The binder covers a surface on a SnoaL-like domain-containing protein from Streptomyces, made up of an exposed helix, the loops nearby and an adjoining pocket lined with aromatic and aliphatic side chains. The structures and outcomes described here are computed, not measured, and real binding may differ.

Target: MSAPALPAPHTTPTAPPAPPAPQTAGAGAGAGVDEAAVHALVRDWYAALDRHEEVSGLLRMLAPQGLVMQFPEGTIEGIEGFSLWYETVTHLFFDEIHDITAVHIEPPDPAPGAGGVPGAGGELVRVGVEVRWQTRRWMAPAATSQWLGFDAAQSWTLTPAPDGSLRILTYRVDSLTPLPGSAPL

Starting binder: MKIILSEKEPIKEVEIPSKNGTHKVAVERYKSGDEILIRILDNGKNIASALVPDADEVEVDIKVDGDDYKVDVKADGVTTTAKKVISSAI

Computed backbone of the complex, before any changes:
Amino acid sequence: MSAPALPAPHTTPTAPPAPPAPQTAGAGAGAGVDEAAVHALVRDWYAALDRHEEVSGLLRMLAPQGLVMQFPEGTIEGIEGFSLWYETVTHLFFDEIHDITAVHIEPPDPAPGAGGVPGAGGELVRVGVEVRWQTRRWMAPAATSQWLGFDAAQSWTLTPAPDGSLRILTYRVDSLTPLPGSAPL
Amino acid sequence: MKIILSEKEPIKEVEIPSKNGTHKVAVERYKSGDEILIRILDNGKNIASALVPDADEVEVDIKVDGDDYKVDVKADGVTTTAKKVISSAI
């Protein structure tokens, strides 16, 4: 009779490697939209929502000033408004899935007037996002839930940050169309 | 009406009379990192929420006028007015 040896160091699973360092972006240089960065931001945003990541993980994707998010129910402003919204919805919904069905990157506006300063309103990137959202809503305080599914069309504006990343400045849900069988919002 | 929530009693239901009838109001407390999320439901519908400082007890003061609510949440000496819920999680 021998007790099994306890497992050697029982390491907690290591967190995934840190994301790559942000790319350095020259102000106004190159003029074109970094489409790979836009797609990465859209994917990272919904992945974070689906995982219910700590709010700090979402805040790094947002403009620290001037944030406006427009939902059918109303508008939230700034990081504090976002944080309340995020904590509210992550305690209401679970098993969230956001399937990105389209990302439409608008071409930059034509150059400002002759000799204009780049960036004076041409730095923003406008993006259309189409997403299929599925989730379960806890019917608090009961131990029951409802399934919800919606196709959403959204309009975002992105602003460059000093670290070279793109950040969400405005976020608008333009439409919601329920999937068959969805409970209402 | 004033309600006290704690970790041992994080959810309470009360009935609040109003000129439009009696509202069955549930108040719920959830720990969220270094803060506490307070949710307010009226007849099962989530109507307002607030983030307040982490505290052993949280006091929720609910006033109802017809279909209108004013909810103040006091925790650790800080009073926060609860805001209407935006429940689109897209």
């Amino acid at each position: 009779m021998s007790a099994p040896a306890l497992p050697a160091p029982h390491t907690t699973p290591t967190a995934p490697p840190a994301p790559p360092a942000p790319q350095t972006a020259g102000a106004g240089a190159g003029a074109g939209v970094d489409e790979a960065a836009v797609h990465a931001l859209v994917r990272d945003w919904y992945a974070a929502l689906d995982r219910h990541e700590e709010v700090s993980g979402l805040l790094r994707m947002l403009a620290p000033q001037g944030l406006v998010m427009q939902f059918p129910e109303g508008t939230i402003e700034g990081i504090e408004g976002f944080s309340l919204w995020y904590e509210t919805v992550t305690h209401l919904f679970f098993d969230e899935i956001h399937d990105i069905t389209a990302v439409h990157i608008e071409p930059p506006d034509p150059a400002p007037g002759a000799g204009g300063v780049p960036g004076a309103g041409g730095e923003l990137v406008r993006v259309g996002v189409e997403v299929r959202w599925q989730t379960r809503r806890w019917m608090a305080p009961a131990a029951t839930s409802q399934w919800l599914g919606f196709d959403a069309a959204q309009s975002w504006t992105l602003t460059p940050a000093p670290d070279g990343s793109l950040r969400i400045l405005t976020y608008r849900v333009d439409s919601l169309t329920p999937l068959p069988g969805s409970a209402p919002l | 009406m004033k309600i006290i929530l704690s970790e041992k009693e994080p959810i309470k239901e009360v009935e609040i009379p109003s000129k439009n009838g009696t509202h069955k109001v549930a108040v719920e407390r959830y720990k969220s990192g270094d803060e506490i999320l307070i949710r307010i439901l009226d007849n099962g519908k989530n109507i307002a929420s607030a983030l307040v400082p982490d505290a052993d007890e949280v006091e929720v003061d609910i006033k109802v006028d017809g279909d209108d609510y004013k909810v103040d949440v006091k925790a650790d000496g800080v009073t926060t007015t609860a805001k209407k819920v935006i429940s689109s999680a897209i």

The 90-residue binder lays its strands against the target helix from S83 to L92, while its C-terminal tail reaches into the pocket around target F71 and W133. Each trial modifies the template, meaning the best design so far.

## Trial 1: V85L

Honestly, the V85L mutant looks like a step backward in the prediction. Binder V85, in the tail, rests against target T88. With leucine there is no reliable binding pose, perhaps because the longer side chain fits poorly beside the helix.

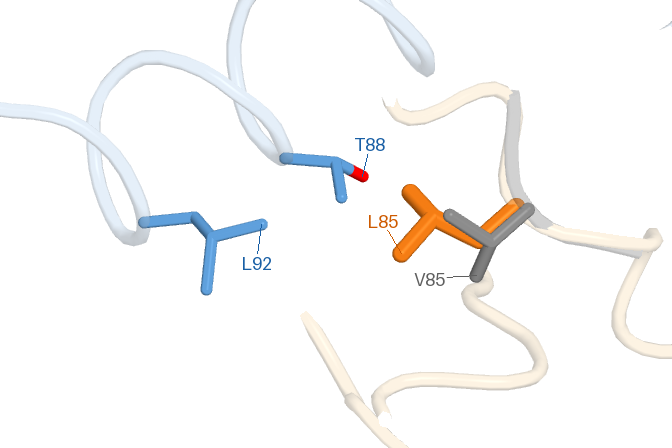
V85L near target T88 and L92, with the old side chain gray, the new one orange and target residues blue. Only one of the repeated predictions is pictured each time, with dashes for its possible hydrogen bonds; some don't hold up in repeat predictions, and the text doesn't count them.

## Trial 2: L51K

The L51K variant is predicted to bind far worse than the template. Binder L51, on strand 5, lies against target S83, L84 and E87. Lysine could in principle pair with that glutamate, but no convincing complex emerges, suggesting that nonpolar packing matters more here.

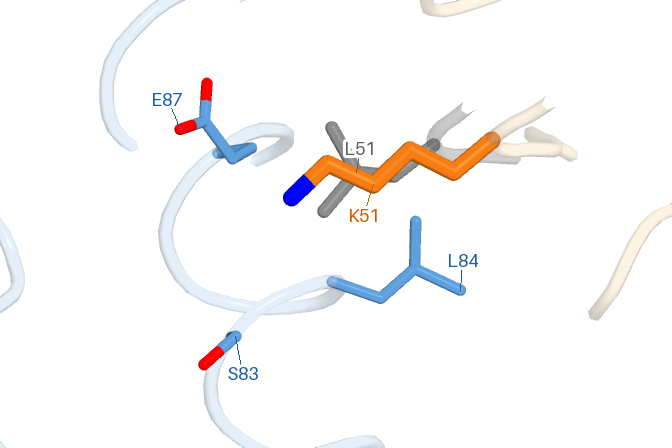
L51K near target S83, L84 and E87.

## Trial 3: A50N and S87D

If A50N and S87D are made, the binder is expected to bind far worse. Binder A50 only grazes target L84, while binder S87 hydrogen-bonds to target E73. The variant has no dependable pose. Aspartate may repel E73, though the two substitutions cannot be separated.

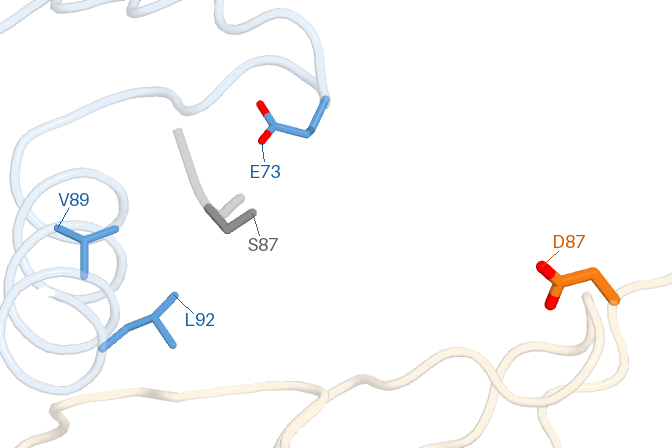
S87D overlaid on the earlier design's pose, with target E73, V89 and L92.

## Trial 4: L51N

Computed for L51N: much weaker binding to the target. Leucine's contacts with target S83, L84 and E87 again give way to an uncertain placement. Since neutral asparagine fares as poorly as lysine, the likely problem is the loss of leucine's hydrophobic shape.

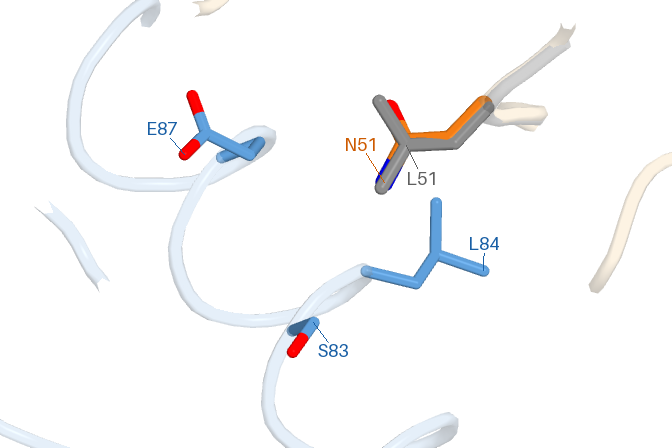
L51N overlaid on the earlier design's pose, with target S83, L84 and E87.

## Trial 5: S49K and A50L

The S49K/A50L mutant looks like a large step backward in the prediction. Binder S49, on strand 5, sits against target T88 and hydrogen-bonds to it. Enlarging both it and its neighbor leaves no trustworthy pose. The serine's bond may be missed, or either larger side chain may crowd the helix.

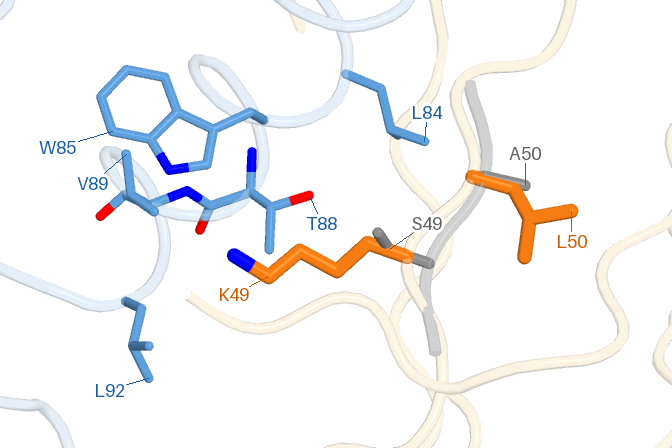
S49K and A50L overlaid on the earlier design's pose, with target L84, W85, T88, V89 and L92.

## Trial 6: S32N and I90W

Against the template, the predicted binding of S32N/I90W is far worse. Binder S32, on strand 3, hydrogen-bonds to target E87. The binder's terminal I90 nestles against target W133, A152 and L176, with a backbone bond to Y171. The variant cannot be placed with confidence. Tryptophan may overfill the pocket, or asparagine may disturb the bond to E87.

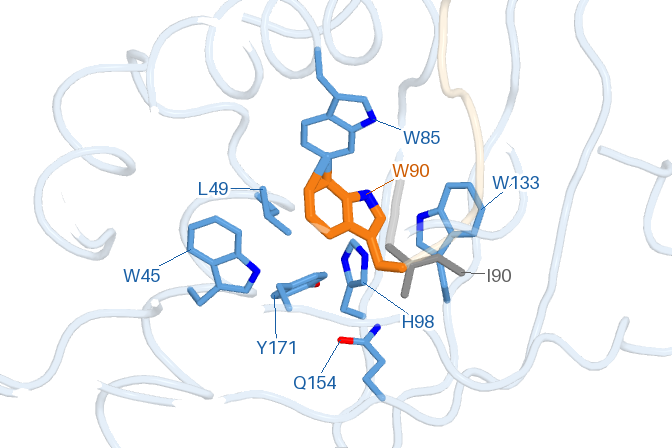
I90W near target W85, H98, W133, Q154 and Y171.

## Trial 7: L41Q and A89E

With L41Q and A89E, the binder is expected to bind far worse. Binder L41, on strand 4, touches target A140, and binder A89 tucks against target V89, F93 and W133. Both nonpolar residues become polar, and no clear pose remains. Burying glutamate among those hydrophobic groups is probably costly, but L41Q may contribute.

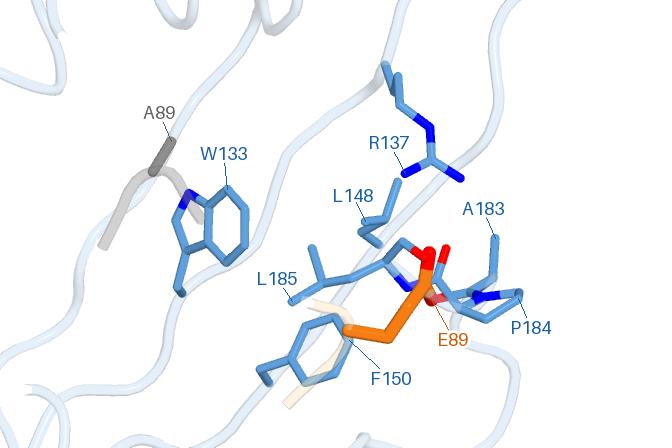
A89E overlaid on the earlier design's pose, with target W133, R137, F150 and L185.

## Trial 8: S87M

Computed for S87M: essentially unaltered binding. Methionine gives up serine's side-chain hydrogen bond to target E73, keeps the backbone bond and adds contact with target L92. The trade appears even, so the hydroxyl seems dispensable. The template keeps serine.

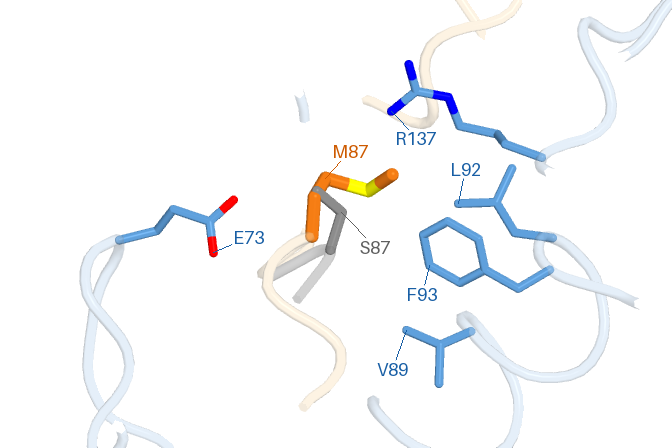
S87M near target E73, L92 and F93.

## Trial 9: Y30I

Honestly, the Y30I mutant looks like a large improvement in the prediction. Both tyrosine and isoleucine at this strand 3 position lean on target H91, and binder L37 loses its contact with target E87, so the contacts do not explain the gain. Compact, beta-branched isoleucine may suit the strand better. Y30I joins the template.

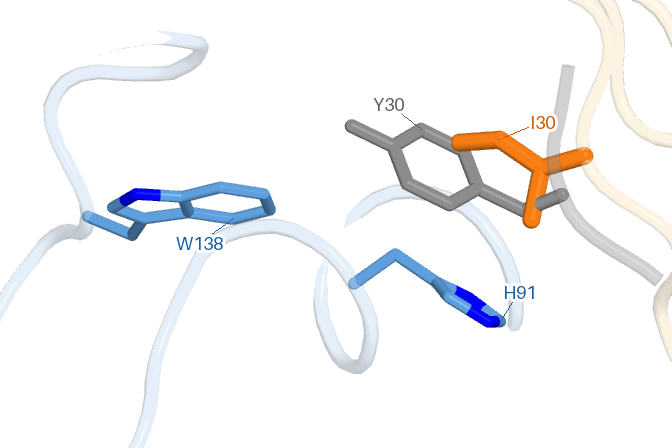
Y30I near target H91 and W138.

## Trial 10: S32Y

The S32Y variant is predicted to bind far worse than the template. Serine's hydrogen bond to target E87 is replaced by no well-defined pose. Tyrosine also carries a hydroxyl, but holds it much farther out, suggesting that the short reach of serine matters.

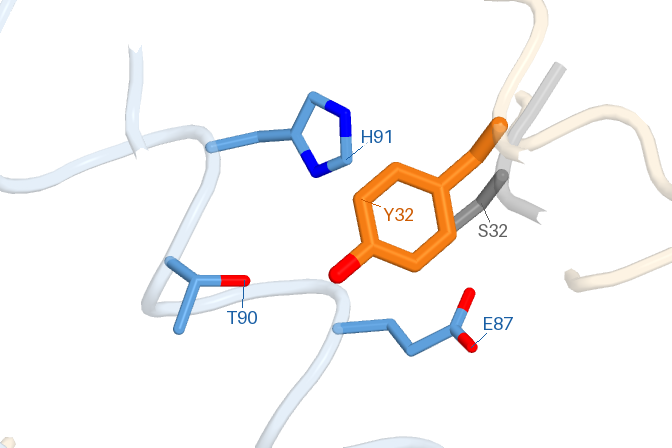
S32Y near target E87, T90 and H91.

## Trial 11: I86L and S88I

If I86L and S88I are made, the binder is expected to bind about equally well. Binder L86 still meets target F71, E73, G74 and I76 but loses its contacts with target W85. Binder I88 exchanges serine's hydrogen bonds to E73 for packing against target W133 and L185. Contacts also shift both ways along the binder's strands. Gains and losses seem to cancel, and neither substitution is kept.

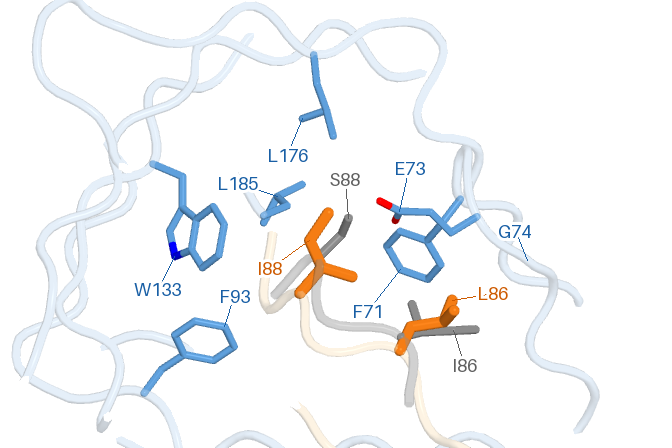
I86L and S88I near target F71, E73, G74, W133 and L185.

## Trial 12: S87A and S88K

Computed for S87A with S88K: tighter binding. Alanine loses the backbone bond to target E73 and makes only glancing contacts. Lysine replaces serine's hydrogen bonds to E73 with a salt bridge, while its long chain lies along target F71, L176 and L185. That combination suits a hydrophobic patch with an acidic rim and plausibly explains the gain, although S88K is not tested alone. Both substitutions enter the template.

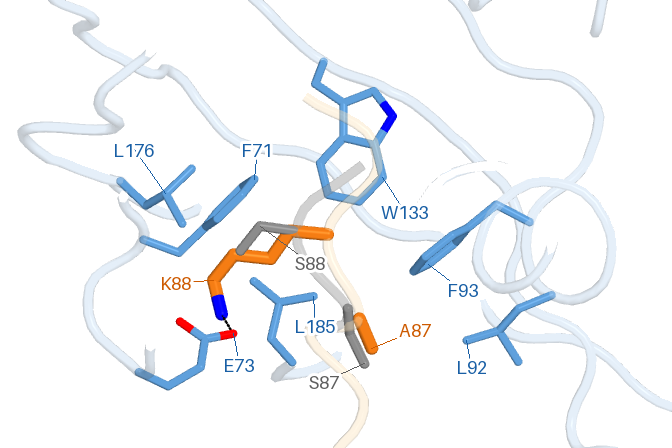
S88K and S87A near target F71, E73, L92, L176 and L185.

## Trial 13: S32V and A87S

The S32V/A87S mutant looks like a major step backward in the prediction, with no reliable pose. Valine lacks the hydroxyl that binder S32 offers target E87. A87S restores a serine that earlier templates tolerate, so S32V is the likelier cause, though not an isolated one.

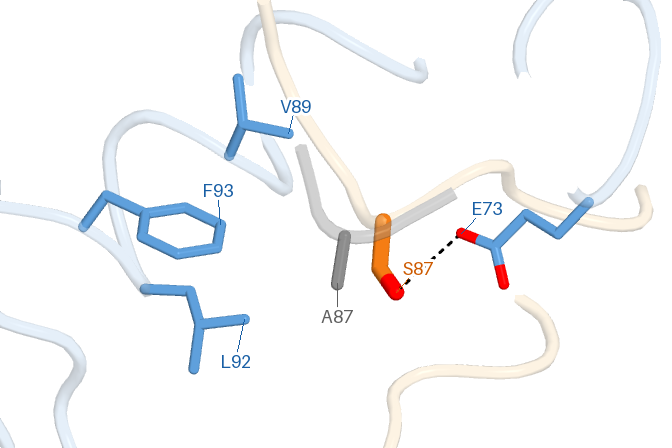
A87S near target E73, V89, L92 and F93.

## Trial 14: I30V and I90F

Compared with the template, I30V/I90F has far worse predicted binding. Binder V30 still touches target H91. Binder F90 keeps isoleucine's pocket contacts, and adds target V173 and a backbone bond to Q154. These contacts do not account for the decline. The ring may strain the pocket, or valine may cover H91 less well.

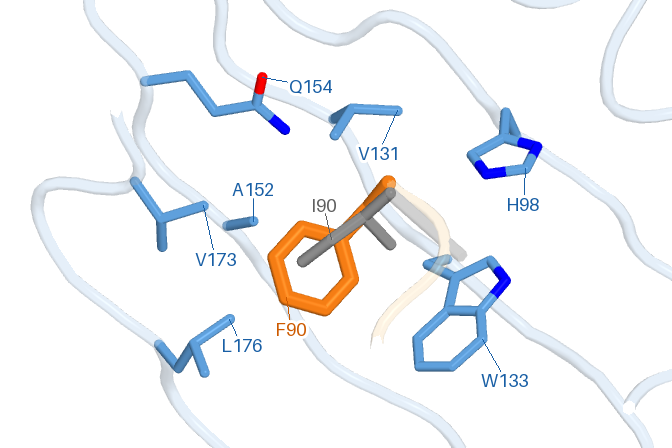
I90F near target W133, A152, Q154, V173 and L176.

## Trial 15: L51I and K88E

With L51I and K88E, the binder is expected to bind far worse, and its placement becomes uncertain. Glutamate puts a like charge where lysine pairs with target E73. Isoleucine stays hydrophobic but changes the shape presented to target S83, L84 and E87. Either could be responsible.

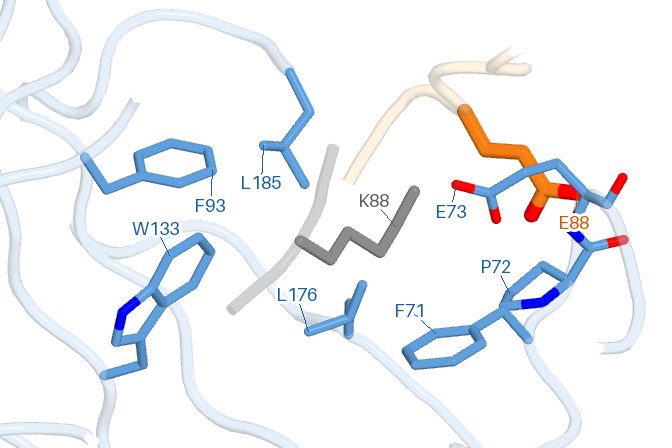
K88E overlaid on the earlier design's pose, with target F71, E73, L176 and L185.

## Trial 16: R39Q

Computed for R39Q: tighter binding. On strand 4, glutamine preserves arginine's hydrogen bond to the backbone of target H91 and adds packing against target T88. Binder I11 gains contact with target W138, and binder E13 and A26 with target P141, while some contacts with the helix lapse. The shorter, neutral side chain may let the sheet settle closer to that target loop. R39Q is carried forward.

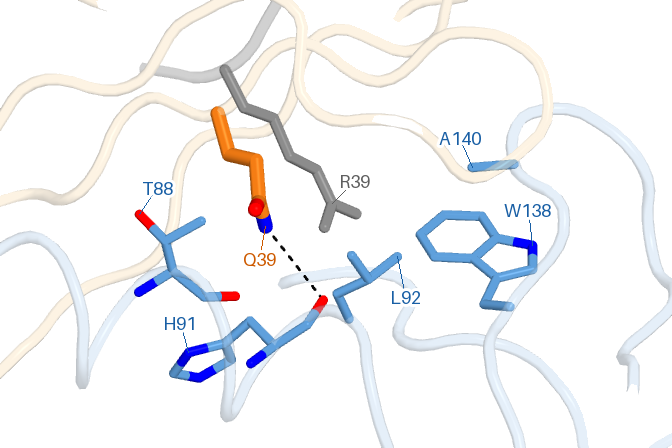
R39Q near target T88, H91, L92, W138 and A140.

## Trial 17: D42Q and I86L

Honestly, the D42Q/I86L mutant looks like a large step backward in the prediction. Binder position 42 only brushes target A140 with either residue. Binder L86 loses isoleucine's contact with target I76 and its backbone bond to target W85, and binder Q39 loses its bond to target H91. The tail may be seated less well, but I86L is tolerated alongside S88I in trial 11, so it cannot take the blame with certainty.

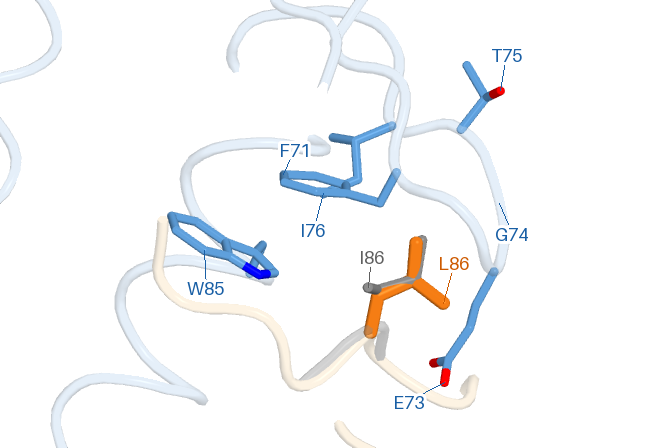
I86L near target F71, E73, G74, I76 and W85.

## What the predictions favor

The best design is the template from trial 16, carrying Y30I, R39Q, S87A and S88K. Its interface is modelled with confidence, and it is predicted to bind far better than the starting binder.

Final binder: MKIILSEKEPIKEVEIPSKNGTHKVAVERIKSGDEILIQILDNGKNIASALVPDADEVEVDIKVDGDDYKVDVKADGVTTTAKKVIAKAI

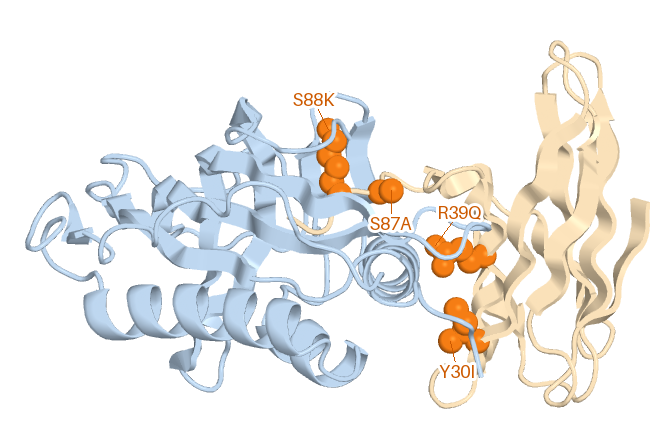
The final complex, with the target pale blue, the binder pale orange and the side chains that differ from the start as orange spheres.

Along the target helix, the predictions favor closely fitting side chains on the binder: isoleucine at 30 against H91, serine at 32 bonding to E87, glutamine at 39 reaching the H91 backbone, leucine at 51 over L84 and valine at 85 beside T88. Binder S49 also bonds to target T88, and the sheet extends over target W138 to P141.

In the pocket, they favor a mostly nonpolar binder tail anchored by backbone hydrogen bonds, with isoleucines at 86 and 90, alanine at 89 and a lysine at 88 that pairs with target E73. Position 87 is more forgiving, accepting serine, methionine or alanine.

The clearest things to avoid in the binder are polar residues at 51 and extra bulk at 32 or 85. Acidic residues at 87 to 89 and aromatic rings at 90 also look unfavorable, although that evidence comes only from paired substitutions.